# Reading a minibinder's interface with a DUF4258 protein

The target is a DUF4258 domain-containing protein from Actinomycetes: MCRTLVAGVEWTRSADKHGVPREDALYAMMHADVSSEIDGEPGEQTIVYVGHPHGQTERYLEVIAAHRPPRTIVIFHVMPLTGQFRYLLHEGEAQ

We start from this 86-residue minibinder: MFYYRLGRLKSVRAARRAMRILKDRGFKGLYKIEEGPKGVNLLAWYSEDDDADALYMFVLDNEELMRAAKYVYLRENNKLPDNLEQ

Structure prediction before any mutation:
């Protein structure tokens, strides 16, 4: 069994609650179709990413991460895309 | 420690209404209302005795809460902020 460790990326227990493999969450974040800043803690930038868990599927994940300067990313929310963020796919198409 | 953020409610009154809905359901916790430029946020902090999954699922399944807030998320945080209320 391989623990997914990427320099500067941290995971919380809440990120694991919905059974999404960390590799899938990383792929969705790194190759997101759309992203948006949402409200978060002072001193960090909180971003929701909507993307696929890998390159051979049409299903989406929603991944929320807090970006803490200088180089730390805390992934705290990962699950299959829900209705609360589906609108981002339409706004990201802009046309 | 964990908290829920119900983001971008339209007003402090909407946040107070959301708080009442959570309290009426029986979720005990400490609350904070934050006003921001994009909307009002309701934060709900709970101790280890609270059922984190039940609150989250309740919010996602509640039509009034999901119409009032643009999103909800749960986040682990080890620090309790100032000015919380029951």
């Amino acid at each position: 069994m391989c623990r997914t460790l990427v320099a500067g990326v941290e995971w919380t227990r809440s990120a694991d609650k919905h059974g999404v493999p960390r590799e899938d969450a990383l792929y969705a974040m790194m190759h997101a179709d759309v992203s948006s800043e949402i409200d978060g803690e002072p001193g960090e930038q909180t971003i929701v990413y909507v993307g696929h868990p890998h390159g051979q599927t049409e299903r989406y994940l929603e991944v929320i991460a807090a970006h803490r300067p200088p180089r730390t990313i805390v992934i705290f929310h990962v699950m299959p895309l829900t209705g609360q963020f589906r609108y981002l796919l339409h706004e990201g198409e802009a046309q | 420690m964990f908290y829920y953020r119900l983001g971008r409610l339209k007003s402090v009154r909407a946040a107070r209404r959301a708080m009442r809905i959570l309290k009426d359901r029986g979720f005990k916790g400490l609350y904070k209302i934050e006003e921001g430029p994009k909307g009002v946020n309701l934060l709900a902090w709970y101790s280890e005795d609270d059922d984190a999954d039940a609150l989250y699922m309740f919010v996602l399944d509640n039509e009034e809460l999901m119409r009032a807030a643009k999103y909800v998320y749960l986040r682990e945080n080890n620090k309790l902020p100032d000015n919380l209320e029951q």

The binder's fourth strand lays Y71 and Y73 against a hydrophobic surface that includes target I38, F76 and F85. Its first strand meets the target's acidic D39–E41 loop, and its second helix reaches target K17.

All structures and outcomes here are computed, with no experimental confirmation. We compare each variant with the working design, the best one so far.

## 1. R8Y

Does R8Y improve predicted binding? No, it makes it worse.

On the first strand, arginine hydrogen-bonds to the backbone of target E37 and forms a salt bridge with target D39. Tyrosine may be too rigid a substitute, but the variant has no reliable pose to inspect.

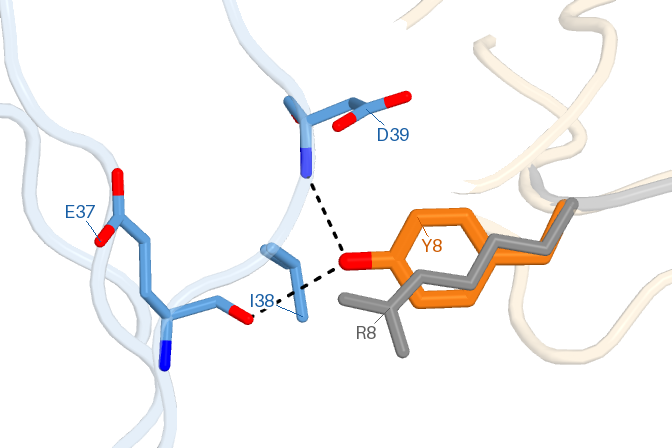
R8Y beside target E37, I38 and D39, with the old side chain gray, the new one orange and target residues blue. In every panel, a dashed line is a polar contact in that particular model; the text goes by what most predictions agree on, which may be fewer bonds.

## 2. L74V

What does L74V do to affinity? Predicted affinity increases, and we carry the mutation forward.

Leucine on the fourth strand rests against target S14 and K17, whereas valine only grazes target F76. Binder F2 and E76 also lose some packing, so the contacts don't explain the gain. Valine's preference for strands may help.

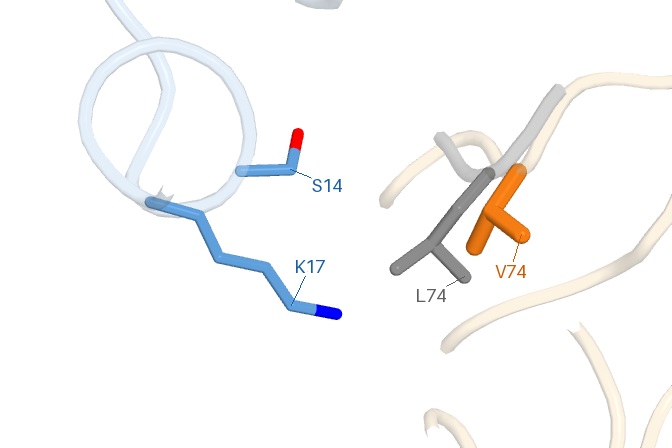
L74V near target S14 and K17.

## 3. R5S, N41K and K70I

Compared with the working design, does the R5S, N41K and K70I variant bind better? No, predicted binding declines sharply.

Binder R5 lies along target D39 and G40 and pairs with E41, binder N41 hydrogen-bonds to target D39, and binder K70 leans on target Y87. With all three replaced, placement becomes uncertain, and we cannot divide the blame.

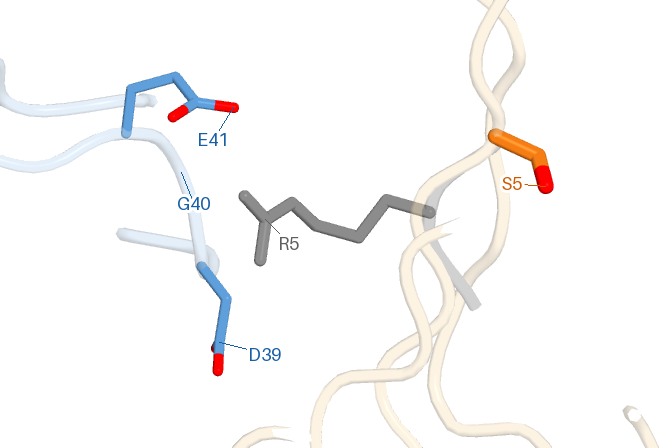
R5S, overlaid on the earlier pose, with target D39, G40 and E41.

## 4. Y3K, V72T and R75I

Do Y3K, V72T and R75I improve binding? No, they are predicted to weaken it.

Binder K3 replaces a hydrogen bond to target E41 with a salt bridge, and T72 keeps the backbone bond to target Q84. Binder I75 still touches target F76 but cannot pair with E44. That lost charge pair may matter, though it isn't tested alone.

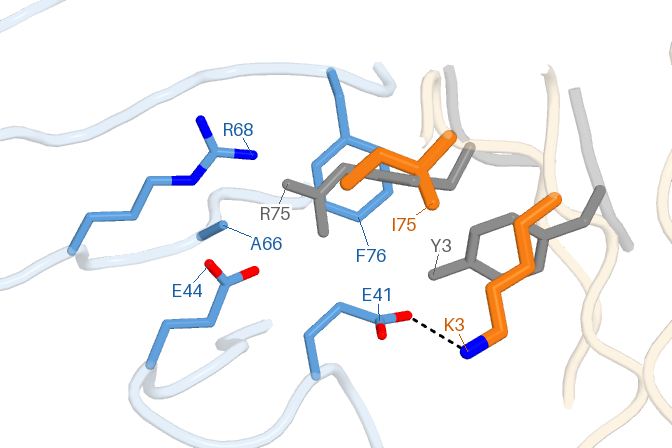
R75I and Y3K among target E41, E44, R68 and F76.

## 5. Y3L, Y56A and K70E

How do Y3L, Y56A and K70E affect affinity? Computed affinity decreases.

Binder L3 touches target E41 without tyrosine's hydrogen bond, and A56 gives up light contact with target H77, M79 and Q84. Binder E70 leaves target Y87 and merely brushes Q84. Any of these losses could contribute.

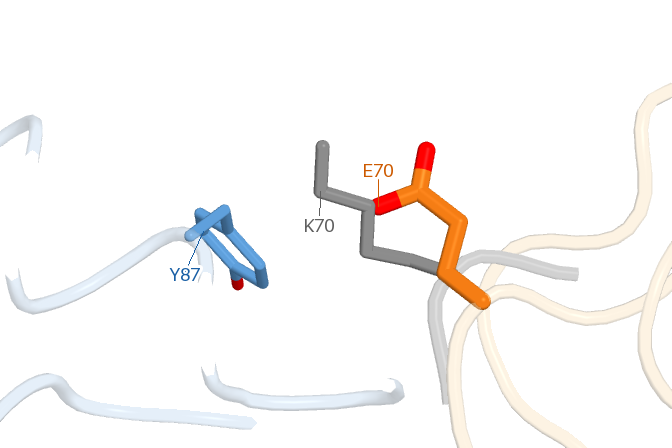
K70E beside target Y87.

## 6. Y3E, V72L and R75E

Can you tell whether Y3E, V72L and R75E improve on the working design? They don't: modelled binding falls steeply.

No dependable pose emerges. Binder Y3 and R75 normally engage target E41 and E44, so glutamates here plausibly set acid against acid. Binder V72 bonds to target Q84 through its backbone, which leucine could in principle also do.

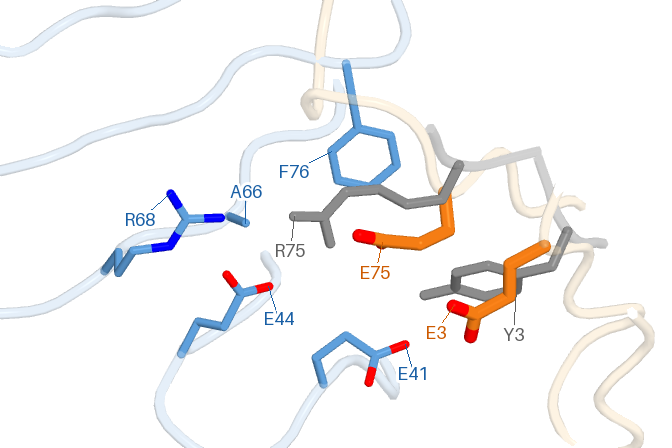
R75E and Y3E, overlaid on the earlier pose, with target E41, E44, R68 and F76.

## 7. K70M and R75Y

Do K70M and R75Y strengthen binding? No, the prediction is worse.

Binder M70 preserves the packing against target Y87. Binder Y75 touches target E41, A66 and F76 and hydrogen-bonds to E44 and R68. That looks attractive, but a neutral ring may not make up for arginine's salt bridge to target E44.

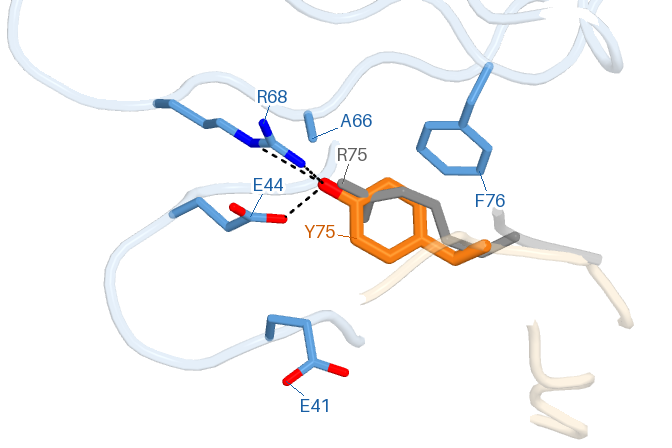
R75Y with target E41, E44, A66, R68 and F76.

## 8. Y71L and Y73I

What happens to affinity with Y71L and Y73I? It is predicted to drop greatly.

Between them, these fourth-strand tyrosines cover target I38, I64, F76 and F85, and each hydrogen-bonds to the backbone of target D39. The replacements lack both ring and hydroxyl, and the variant cannot be placed reliably. Hydrophobicity alone seems insufficient for this pair.

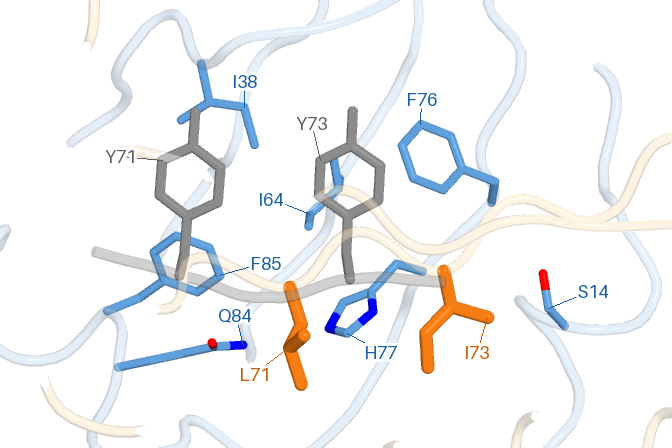
Y73I and Y71L, overlaid on the earlier pose, with target I38, I64, F76 and F85.

## 9. L43N and R75F

Against the working design, is binding better with L43N and R75F? No, it is predicted to be far worse.

The pose is uncertain, but phenylalanine cannot keep R75's salt bridge to target E44. Binder L43, on the third strand, has no lasting target contact, so a polar residue there might instead disturb the binder's own fold.

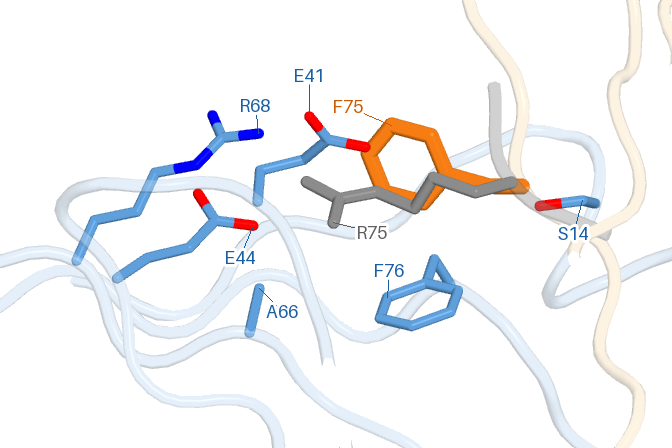
R75F near target E44, R68 and F76.

## 10. R5N

Does R5N improve binding? No, it weakens predicted binding.

Arginine stretches along the target's acidic loop, bonding to the G40 backbone and pairing with E41. Asparagine scarcely reaches target D39, and new packing by binder F2 and Y56 does not compensate. This lone mutation suggests that length, positive charge or both matter here.

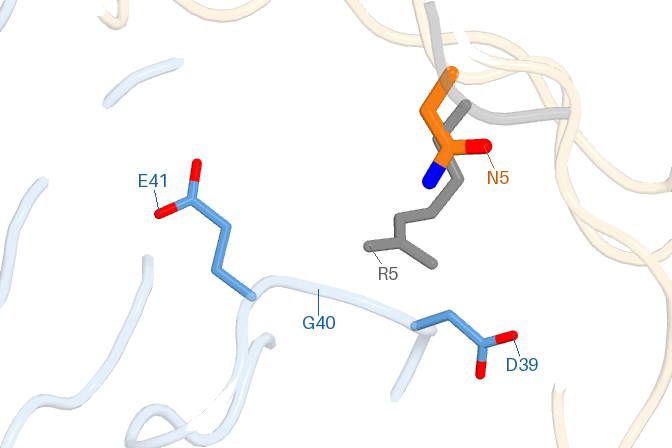
R5N beside target D39, G40 and E41.

## 11. Y4V and G36R

What is the effect of Y4V and G36R? Predicted affinity increases greatly, and both join the working design.

Where glycine made no steady contact, R36 reaches from the second strand to lie against target D39 and hydrogen-bond to the G40 backbone. Binder position 4 stays off the target either way. Arginine suits this acidic loop, but we cannot exclude a contribution from valine. Notice that binder R8 loses its salt bridge to target D39, so that pairing appears dispensable here.

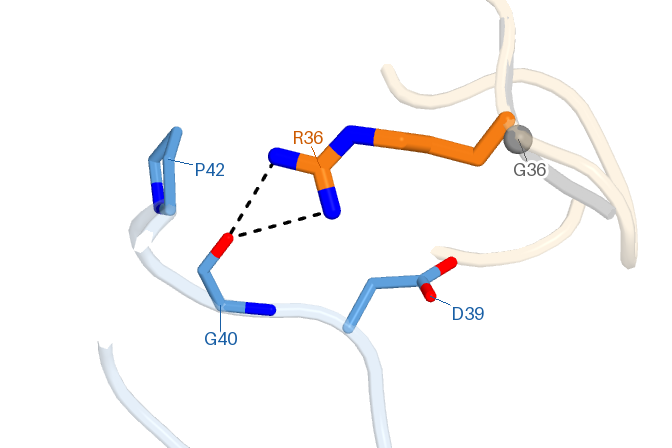
G36R with target D39, G40 and P42.

## 12. R5V, R36K and N77V

Do R5V, R36K and N77V beat the new working design? No, computed binding declines sharply.

Binder V5 loses hold of the acidic loop, and K36 touches target D39 without bonding to G40. Binder V77 trades a hydrogen bond to target E41 for a faint touch. All three loosen contact with the same loop, which may explain the size of the fall.

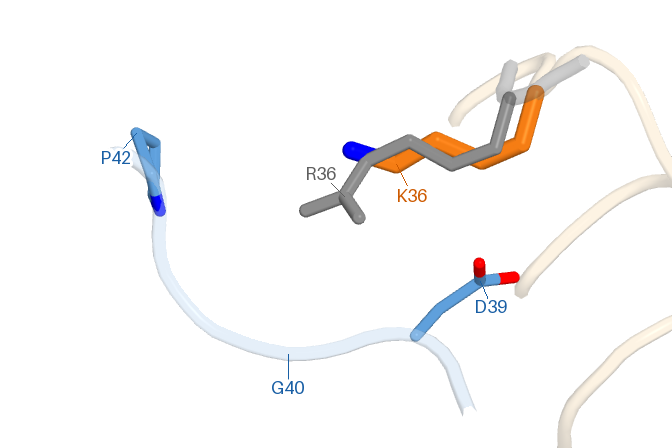
R36K with target D39, G40 and P42.

## 13. S47E

Does S47E improve binding? No, it is predicted to be roughly neutral, and we keep serine.

Neither side chain in this binder loop makes sustained contact with the target, so the added charge presumably has no partner there.

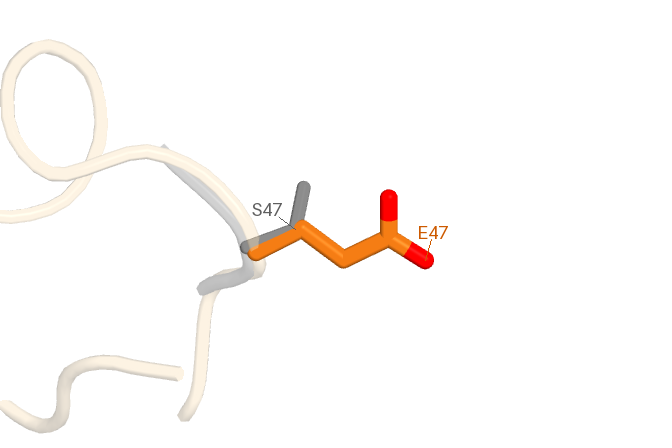
S47E, with no target residue close enough to draw.

## 14. Y56M, N77V and K79Y

How does affinity respond to Y56M, N77V and K79Y? Modelled affinity increases, and all three are carried forward.

On the second helix, M56 settles against target H77, which tyrosine only brushed. Binder V77 now rests on target E41 without a hydrogen bond, while Y79, replacing an unengaged loop lysine, both touches and hydrogen-bonds to that glutamate. Perhaps it takes over asparagine's role.

Binder D49, D50 and D53 also gain polar contacts with target S14, K17 and H18, respectively, although D53 loses its salt bridge to target K17. No single mutation can claim the gain.

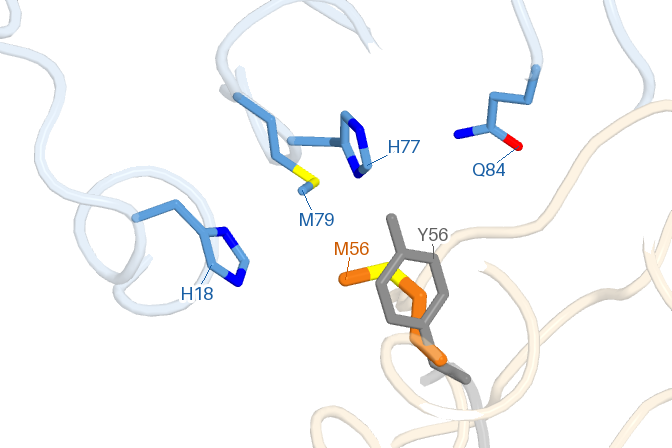
Y56M among target H18, H77, M79 and Q84.

## 15. R5V, Y31F and D49E

Compared with the working design, do R5V, Y31F and D49E give better binding? No, predicted binding declines.

Binder V5 again lets go of the acidic loop. Binder E49 keeps the salt bridge to target K17 but loses the hydrogen bond to S14, while binder position 31 stays out of contact. Losing R5 is a plausible cause, though D49E may contribute.

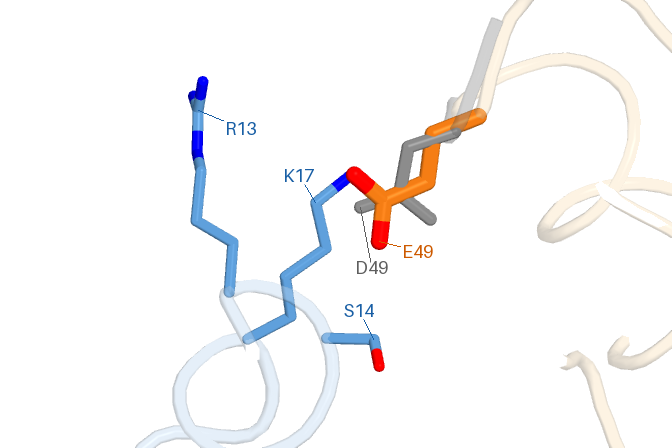
D49E beside target R13, S14 and K17.

## 16. Y71R and R75S

Do Y71R and R75S improve binding? No, they make predicted binding much worse.

Binder R71 still lies against target I38 and F85, but hydrogen-bonds to Y87 instead of the D39 backbone. Binder S75 loses the salt bridge to target E44 and hardly reaches F76. Either change could undermine the fourth strand's hold.

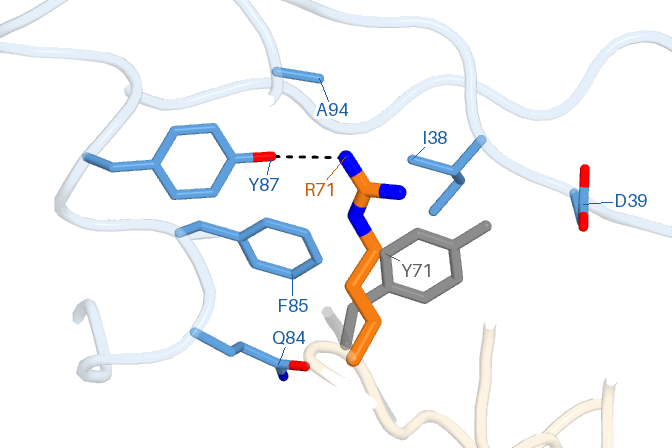
Y71R with target I38, D39, F85 and Y87.

## 17. R8M, D49W and Y73R

What do R8M, D49W and Y73R do to affinity? Expected affinity decreases greatly.

The binder shifts. Its R73 pairs with target E44 but sits near the like-charged R68, giving up tyrosine's contacts with target I38, I64 and D39. Binder W49 loses target S14 and K17, and M8 exchanges a bond to the target E37 backbone for packing on I38 and D39. With the whole pose moving, we cannot isolate a cause.

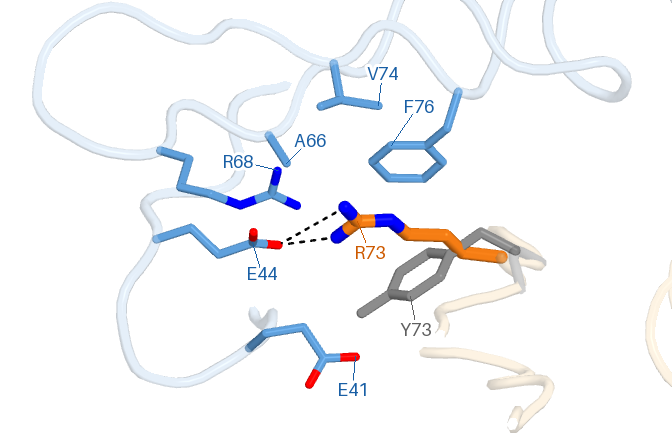
Y73R, with the old binder overlaid on the new pose, near target E44, R68 and F76.

## What does this target want from a binder?

The best design is variant 14, which carries Y4V, G36R, Y56M, L74V, N77V and K79Y: MFYVRLGRLKSVRAARRAMRILKDRGFKGLYKIEERPKGVNLLAWYSEDDDADALMMFVLDNEELMRAAKYVYVREVNYLPDNLEQ

It is predicted to bind far better than the start, with a confidently modelled interface.

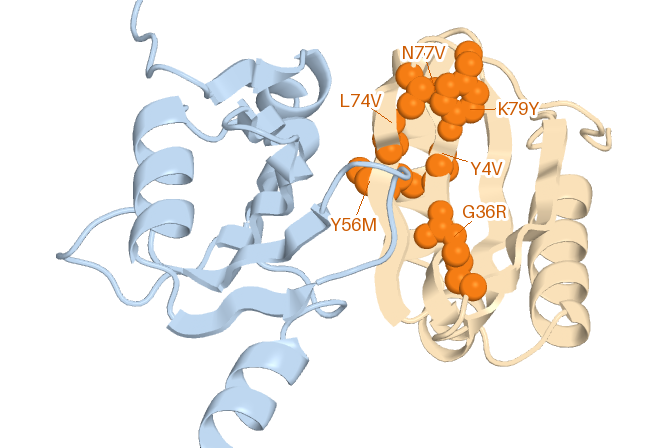
The final complex, with the target pale blue, the binder pale orange and side chains that differ from the start as orange spheres.

On the binder's fourth strand, the predictions favor tyrosines at 71 and 73, which cover the hydrophobic surface around target I38 while bonding to the D39 backbone. They prefer valine to leucine at 74, and favor arginine at 75 to reach both target E44 and F76. The evidence for 71, 73 and 75 comes only from combined mutations.

Around the target's acidic loop, they favor long, positive arginines at binder positions 5, 8 and 36, with binder Y3 and Y79 hydrogen-bonding to target E41. On the second helix, the favored design sets methionine at 56 against target H77, and aspartates at 49, 50 and 53 toward target S14, K17 and H18.

The predictions argue against shortening binder R5, placing acids opposite target E41 and E44, replacing the central tyrosines, or trading the charge of binder R75 for extra packing.